# An antibody Fv against an actinomycete ThiamineS protein

## The starting design

The target was a ThiamineS protein from Actinomycetes, possibly a single domain of it. The structures and binding outcomes below all came from computation, so they are plausible estimates and none was measured.

Target: MASDPGENRSSATPVTVRFWAAARAAAGVTEAGVSAATVGEARAELVRRIPDLEPLLPLCSVLVDGVRADVDHPLTPGSVIEVLPPFAGG

Starting heavy and light variable domains: VH: EVQLVESGPGLVQPSQSLSITCTVSGFSLTSNNVHWVRQSPGKGLEWLGVIIPGSFTHYNAAFISRLSITKDNSKSQVFFKMNSLQPNDTAVYYCDRMDDDSYGFAYWGQGTLVTVSA VL: DVLMTQSPLSLPVSLGDQASISCRSSQTVFIRDGDTMLEWYLQKPGQSPKLLIYKASNRAYGVPDRFSGSGSGTDFTLKISRVEAEDLGVYYCFQQDPDLLTFGGGTKLEIK

Predicted structure:
């Protein structure tokens, strides 16, 4: 009935991560499926699976279903995360 | 102020490699991308590739088999190398930086003409 | 591949005329954060291209208000309300798909 903090996180959901440009080259694939509750959790899982992404992902911007997102952004079933390397500096 | 300056060989023989250095000032290569664009009579303006922070790269698929972009952050230099040049690679080669807000190429080098003898 | 087709290839004008240049993309131009990633550049003889318009309709710094960009999807237009001598040169449209950045073939604006 009542949930504790960890139970919401245990509801990880299947999402698709799509890699663009230099991120696709580093990932070695165009897309990857992950099960995660937030963008941050999806990123951690991707780094475990594909260690070459670790130095690159902090440089990238992330869209969830077309909307810019940060690490705390929640994911819903069927969400598409797009990983975009920086176009400009900053 | 932001500046980019290309330095290249001028003349290249067929089948040789092209090396161009882009020296930048007014911004850091540790936090900024540098793009390469060329302009030729036959193909006009063509985007060739980009190097981003961490030395990750992305290339135009038409050039990926013979193009390599690297950099030295401490020297503020980006290095462009293209192998197996042919006469239709004759072009003015530019290094470019995008503006942070517009994402447009607001900063162009003066370009360096590379001629591949026929 | 995203092919950018400009028309006309050459546009002869008299000073003071209105000019209109068309750019057509082979597929819908990429949208990033709600912005259509389409640009216009002017290259004057002997110079590097200079950014005029970004995100389809925004004028770059220092660009006079006689320049305006419009369009969406696949069809885009650059208009110059009163052509001045400093406007002569070649105009290029440009699209920014994250994987491949593509210029149009150019439109030469020249005196009749």
């Amino acid at each position: 009935m009542a949930s504790d903090p960890g139970e919401n996180r245990s509801s990880a959901t299947p999402v698709t991560v799509r890699f663009w440009a230099a991120a696709r080259a580093a990932a070695g694939v165009t897309e990857a499926g992950v099960s995660a509750a937030t963008v941050g959790e999806a990123r951690a899982e991707l780094v475990r699976r594909i260690p070459d992404l670790e130095p690159l992902l902090p440089l990238c911007s992330v869209l969830v279903d077309g909307v810019r997102a940060d690490v705390d952004h929640p994911l819903t079933p069927g969400s598409v995360i797009e990983v975009l390397p920086p176009f400009a500096g900053g | 102020e932001v500046q980019l300056v290309e330095s290249g060989p001028g003349l290249v023989q067929p089948s040789q490699s092209l090396s161009i250095t882009c020296t930048v000032s007014g911004f850091s290569l540790t936090s900024n991308n540098v793009h390469w664009v060329r302009q030729s009579p036959g193909k006009g303006l063509e985007w060739l590739g980009v190097i981003i922070p961490g030395s990750f790269t992305h290339y135009n698929a038409a050039f990926i088999s013979r193009l390599s972009i690297t950099k030295d952050n401490s020297k503020s230099q980006v290095f462009f190398k293209m192998n197996s040049l042919q006469p239709n690679d004759t072009a003015v080669y530019y290094c470019d930086r995008m503006d942070d807000d517009s994402y447009g190429f607001a900063y162009w080098g003066q370009g360096t003409l590379v001629t591949v003898s026929a | 591949d995203v092919l950018m087709t400009q028309s006309p290839l050459s546009l002869p004008v008299s000073l003071g005329d209105q000019a209109s240049i068309s750019c057509r993309s082979s597929q819908t131009v990429f949208i990033r954060d709600g912005d259509t990633m389409l640009e216009w550049y002017l290259q004057k003889p002997g110079q590097s291209p200079k950014l005029l318009i970004y995100k389809a309709s925004n004028r770059a710094y220092g660009v006079p208000d006689r320049f305006s960009g419009s369009g969406s999807g696949t069809d885009f237009t650059l208009k110059i309300s009163r052509v001045e001598a400093e406007d002569l040169g070649v105009y290029y449209c440009f699209q920014q798909d994250p994987d491949l950045l593509t210029f149009g073939g150019g439109t030469k604006l020249e005196i009749k």

Numbering runs sequentially along each chain and follows no antibody scheme.

The Fv sat over the target's C-terminal tail, P86 to G90. Heavy S31 and N33 hydrogen-bonded to the tail's backbone, while heavy N32, I52, M98 and Y103 lay along it. In CDR-H2, heavy P53 and F56 covered the helical target residues P55, L56 and L59, and heavy H58 met target A21 and A22.

Light R32 and P98 both leaned on target L84 and F87, and light P98 and D99 touched target W20. Light D33 and D99 formed salt bridges with target R68 and R24, respectively.

Each mutant was compared with the reference, meaning the best design up to that point.

## The heavy chain at the target's A22 helix and tail

The first mutant, heavy H58T, replaced the CDR-H2 histidine resting on target A21 and A22. Predicted binding held steady, and the starting design remained the reference. Threonine kept the contact with A21 and hydrogen-bonded to the backbone of A22, apparently an even trade.

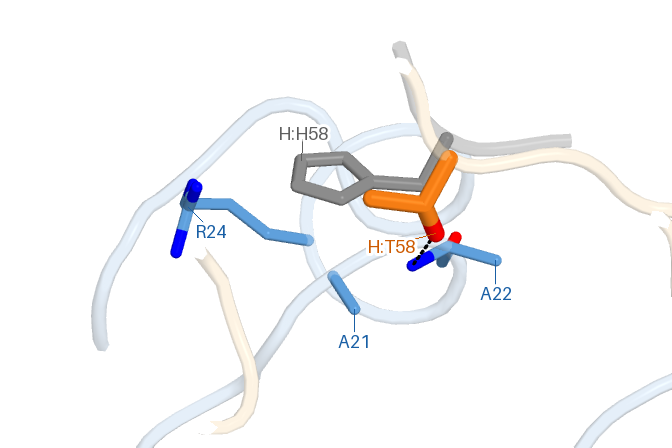
Heavy H58T beside target A21, A22 and R24, with the old side chain gray, the new one orange and target residues blue. In every panel, a dashed line is a polar contact in that particular model; the discussion ignores those that don't recur across predictions.

Heavy N32Y changed a CDR-H1 asparagine that lay against target G89. Following this replacement, the Fv was predicted to bind about as strongly as before, so it was set aside. The tyrosine only grazed target A88 and G89. Neighbouring heavy N33 gained packing and a backbone-to-backbone hydrogen bond with A88, without a clear benefit.

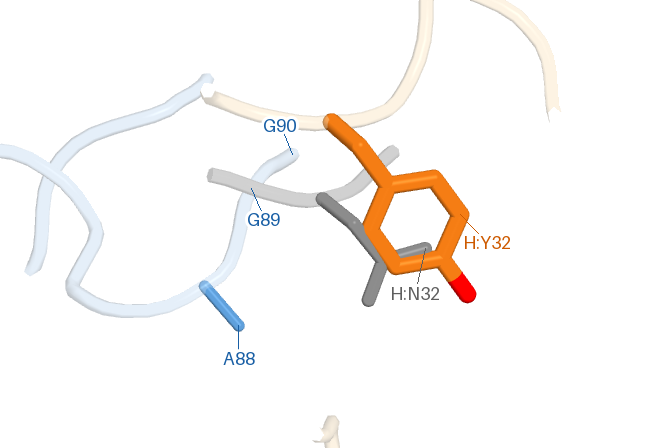
Heavy N32Y with target A88, G89 and G90.

Heavy N33Y replaced the asparagine that hydrogen-bonded to the backbone of target P86 and F87. This variant was dropped, with far worse predicted binding. No reliable binding arrangement emerged, so its contacts could not be read. Plausibly, a small amide could approach the tail in a way that a bulky ring could not.

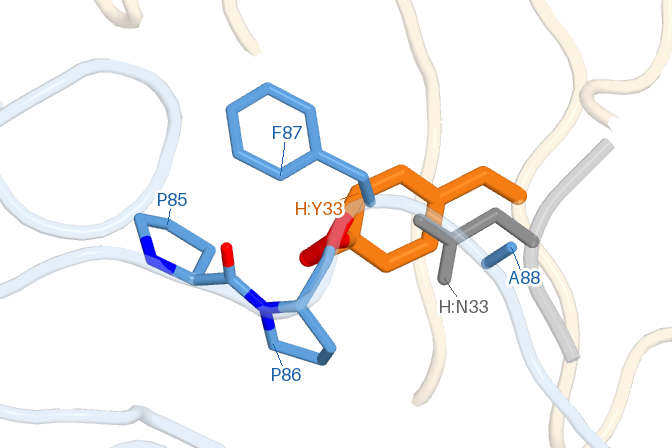
Heavy N33Y with target P85, P86, F87 and A88.

## CDR-L1 and the target's strands

Light R32Y replaced an arginine that hydrogen-bonded to target S61, lay on L84 and F87, and sat near the like charge of target R68. The Fv bearing it far outperformed the reference in the predictions and became the new reference.

Tyrosine kept the S61 bond and packed against target S61, L63, L84 and F87. Light D33 settled against target R68, although heavy I52 lost target P86 and light P98 lost target F87. The gain probably came from relieving charge repulsion while giving a hydrophobic patch a ring that could still hydrogen-bond.

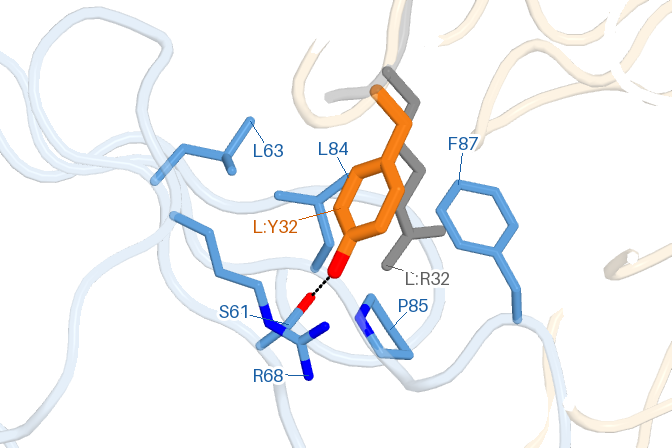
Light R32Y among target S61, L63, R68, L84, P85 and F87.

Light F30V shortened a phenylalanine that, in this reference, rested on target W20, L84 and F87. The predicted verdict was weaker binding, and phenylalanine stayed. Valine made no lasting contact with the target, suggesting that hydrophobicity was of little use without enough reach.

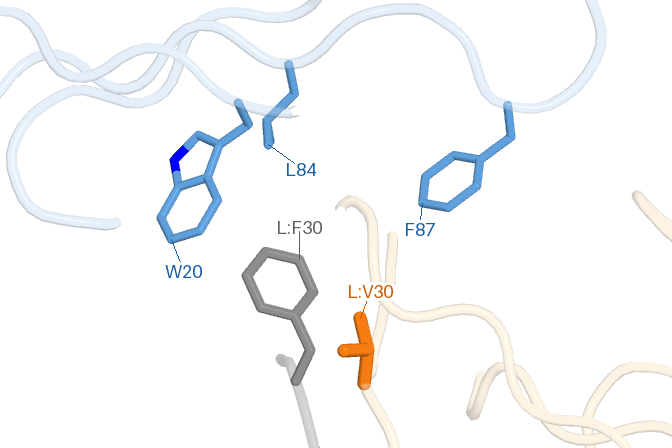
Light F30V facing target W20, L84 and F87.

Light D33H replaced the aspartate that lay against target R68 and hydrogen-bonded to its backbone. With this change, the Fv was expected to bind more weakly, and it was rejected. Histidine still touched R68 but lacked the hydrogen bond. Other contacts lapsed too: heavy M98 with target F87, light F30 with target L84, and light Y32 with target L63. A compact acid probably suited the arginine better and helped seat the loop.

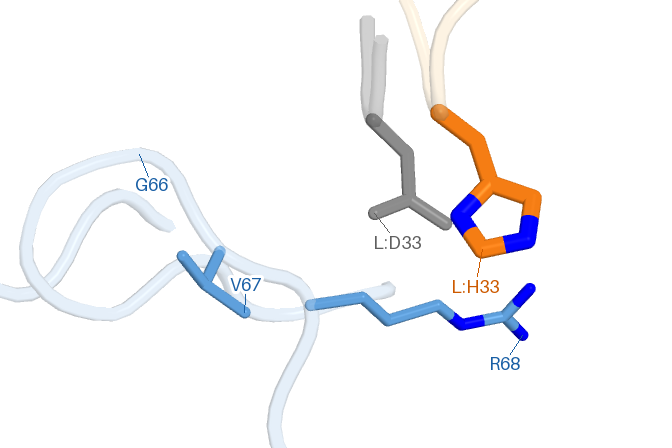
Light D33H beside target G66, V67 and R68.

Light Y32W enlarged the tyrosine that bonded to target S61 and covered L63, L84 and F87. This variant was discarded for poorer predicted binding. Tryptophan still packed on S61, L63 and F87, but lost the hydrogen bond and L84, and light D33 no longer lay against target R68. Tyrosine's shape and hydroxyl seemed to matter more than ring area.

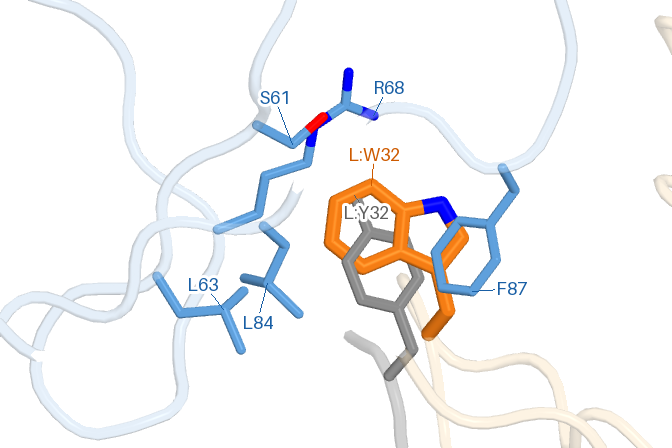
Light Y32W among target S61, L63, R68, L84 and F87.

## Around the tail, W20 and A21

Heavy D100Q changed a CDR-H3 aspartate that only brushed target A88 and G89. The mutant performed like the reference in the predictions and was not retained. Glutamine packed on A88 and hydrogen-bonded to its backbone. The added bond may have done little more than replace one with water.

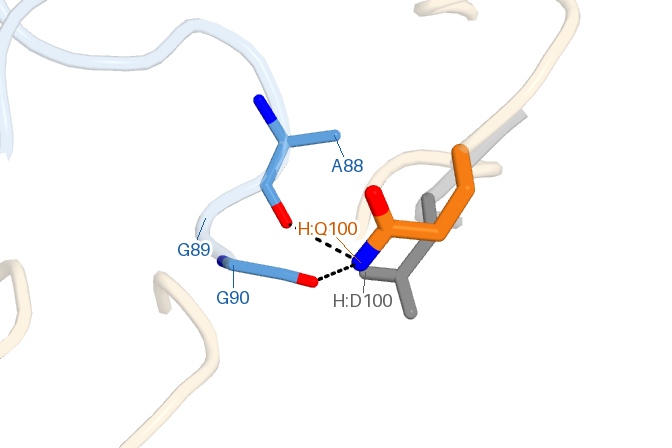
Heavy D100Q near target A88, G89 and G90.

Light F30Y added a hydroxyl to the ring lying on target W20, L84 and F87. Computed binding was essentially unchanged, and the reference stood. Tyrosine kept L84, gave up W20 and F87, and hydrogen-bonded to target E82. Unlike valine, it still reached the target, and the polar contact may have offset the lost packing.

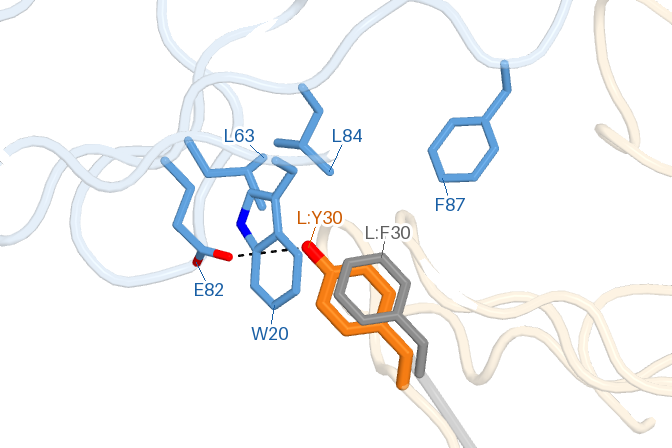
Light F30Y with target W20, L63, E82, L84 and F87.

Heavy H58T was then tried alongside light Y32, again replacing the histidine on target A21 and A22. Following the replacement, the Fv was predicted to bind more strongly, and this double mutant became the reference.

Threonine packed only on A21, while light P98 regained target F87. The earlier hydrogen bond to A22 was absent, so it could not account for the gain. A smaller side chain may have let this version of the Fv sit better, but the contacts did not settle the matter.

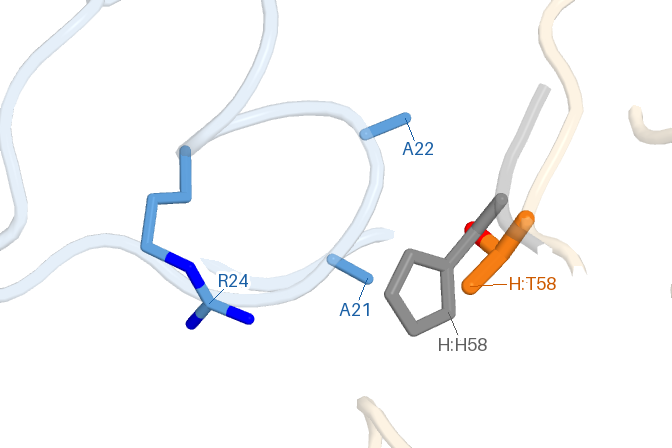
Heavy H58T, in the light Y32 background, beside target A21, A22 and R24.

## The loops surrounding target P86 and F87

Heavy N33Y was repeated on this reference, where the asparagine still bonded to the backbone of target P86 and F87. The variant was predicted to bind far worse and was dropped.

This time the tyrosine packed along target P86 to G89 and kept the P86 bond, but lost the one to F87. Heavy I52 reached target P85, and light D33 gained a backbone bond with target G66 and a salt bridge with target R68. These additions did not rescue the mutant. Both tests suggested that the tail needed asparagine's close polar fit.

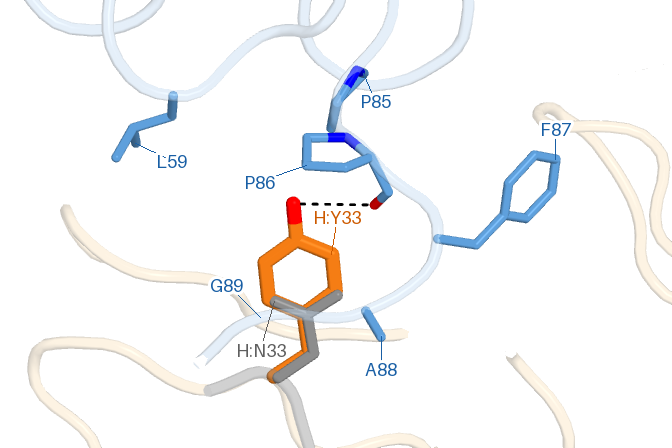
Heavy N33Y with target L59, P85, P86, F87, A88 and G89.

Light F30S put a small polar residue in place of the phenylalanine, which now rested on target W20 and F87. The Fv bearing it fell far below the reference in predicted binding and was rejected. Serine had no persistent target contact, and light P98 slipped off F87. Together with valine and tyrosine, this pointed to a need for a large side chain, probably aromatic.

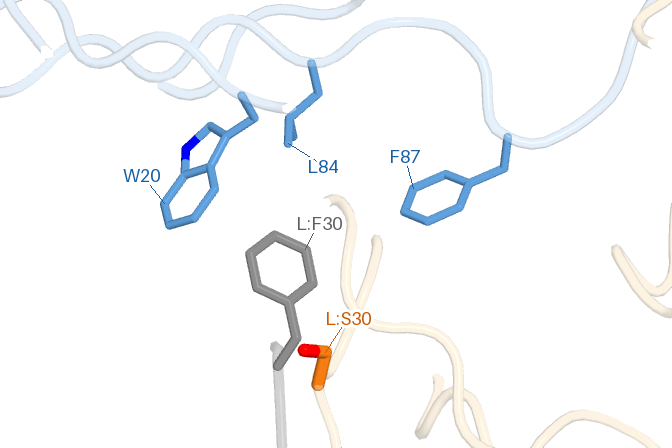
Light F30S facing target W20, L84 and F87.

Heavy P53M replaced the CDR-H2 proline touching target L59. The computed verdict was no real change, so proline stayed. Methionine reached both L59 and target P86, and heavy Y103 gained a hydrogen bond to target R68, while light P98 lost target F87. The position seemed to accept a longer nonpolar side chain without rewarding it.

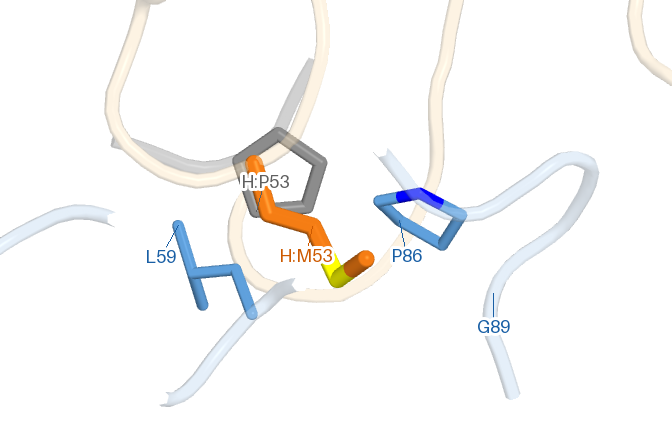
Heavy P53M with target L59, P86 and G89.

Light P98A trimmed the CDR-L3 proline lying on target W20, L84 and F87. Afterwards, the Fv was expected to bind about as well as before, and the reference was unchanged. Alanine kept only W20, and light Y32 stopped packing on target S61. New packing of heavy N33 on target A88 and light D99 on target A21 may have compensated.

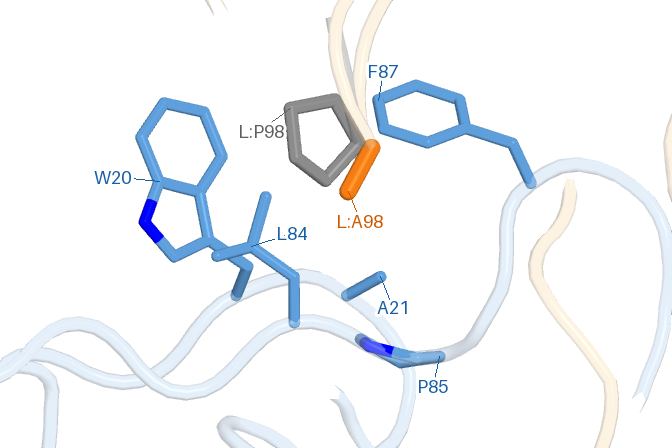
Light P98A with target W20, A21, L84, P85 and F87.

Heavy N32Y was revisited on the double mutant, replacing the asparagine against target G89. This variant was a keeper, with better predicted binding, and became the reference.

The tyrosine again barely reached target A88 and G89, while heavy N33 again gained packing and a backbone bond with A88. Heavy Y103 lost A88, and light P98 lost target F87. Any benefit was probably indirect, through the positioning of CDR-H1. Because heavy N33 had made the same gains in the earlier, neutral test, the contacts did not explain why the replacement helped only here.

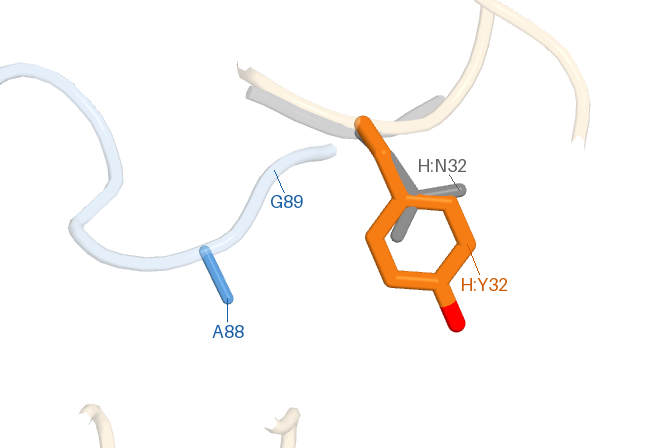
Heavy N32Y, in the double-mutant background, near target A88 and G89.

## The whole interface

The best design carried heavy N32Y/H58T and light R32Y. It was predicted to bind far better than the starting design, with a confidently modelled interface.

Its sequence: VH: EVQLVESGPGLVQPSQSLSITCTVSGFSLTSYNVHWVRQSPGKGLEWLGVIIPGSFTTYNAAFISRLSITKDNSKSQVFFKMNSLQPNDTAVYYCDRMDDDSYGFAYWGQGTLVTVSA VL: DVLMTQSPLSLPVSLGDQASISCRSSQTVFIYDGDTMLEWYLQKPGQSPKLLIYKASNRAYGVPDRFSGSGSGTDFTLKISRVEAEDLGVYYCFQQDPDLLTFGGGTKLEIK

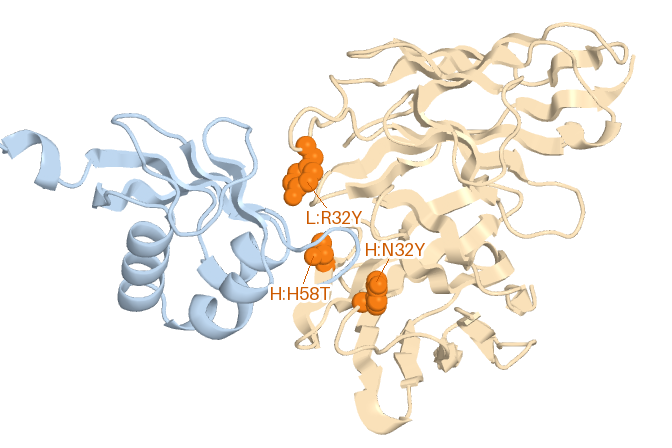
The whole final complex, with the target pale blue, the Fv pale orange and side chains that differ from the start as orange spheres.

## What the target wants

The predictions favored aromatic cover for the hydrophobic surface formed by target W20, L63, L84 and F87. Light 32 did best as tyrosine, which hydrogen-bonded to target S61 and, in the final model, R68. Light 30 accepted phenylalanine or tyrosine. Beside target R68, light 33 favored aspartate over histidine.

Along the tail's backbone, the predictions favored the small amide of heavy N33. Heavy Y32 and T58 helped only once other replacements were present, so a neutral result was worth retesting on a later reference. Heavy P53M, heavy D100Q and light P98A were each tolerated without gain.

Heavy S31 on target G90, heavy F56 on target P55, L56 and L59, heavy M98 on target F87 and A88, and light D99 on target W20, A21 and R24 also held the modelled interface, but were never varied.

The predictions argued against a positive charge or tryptophan at light 32, small side chains at light 30, and a bulky ring at heavy 33, even one that added contacts.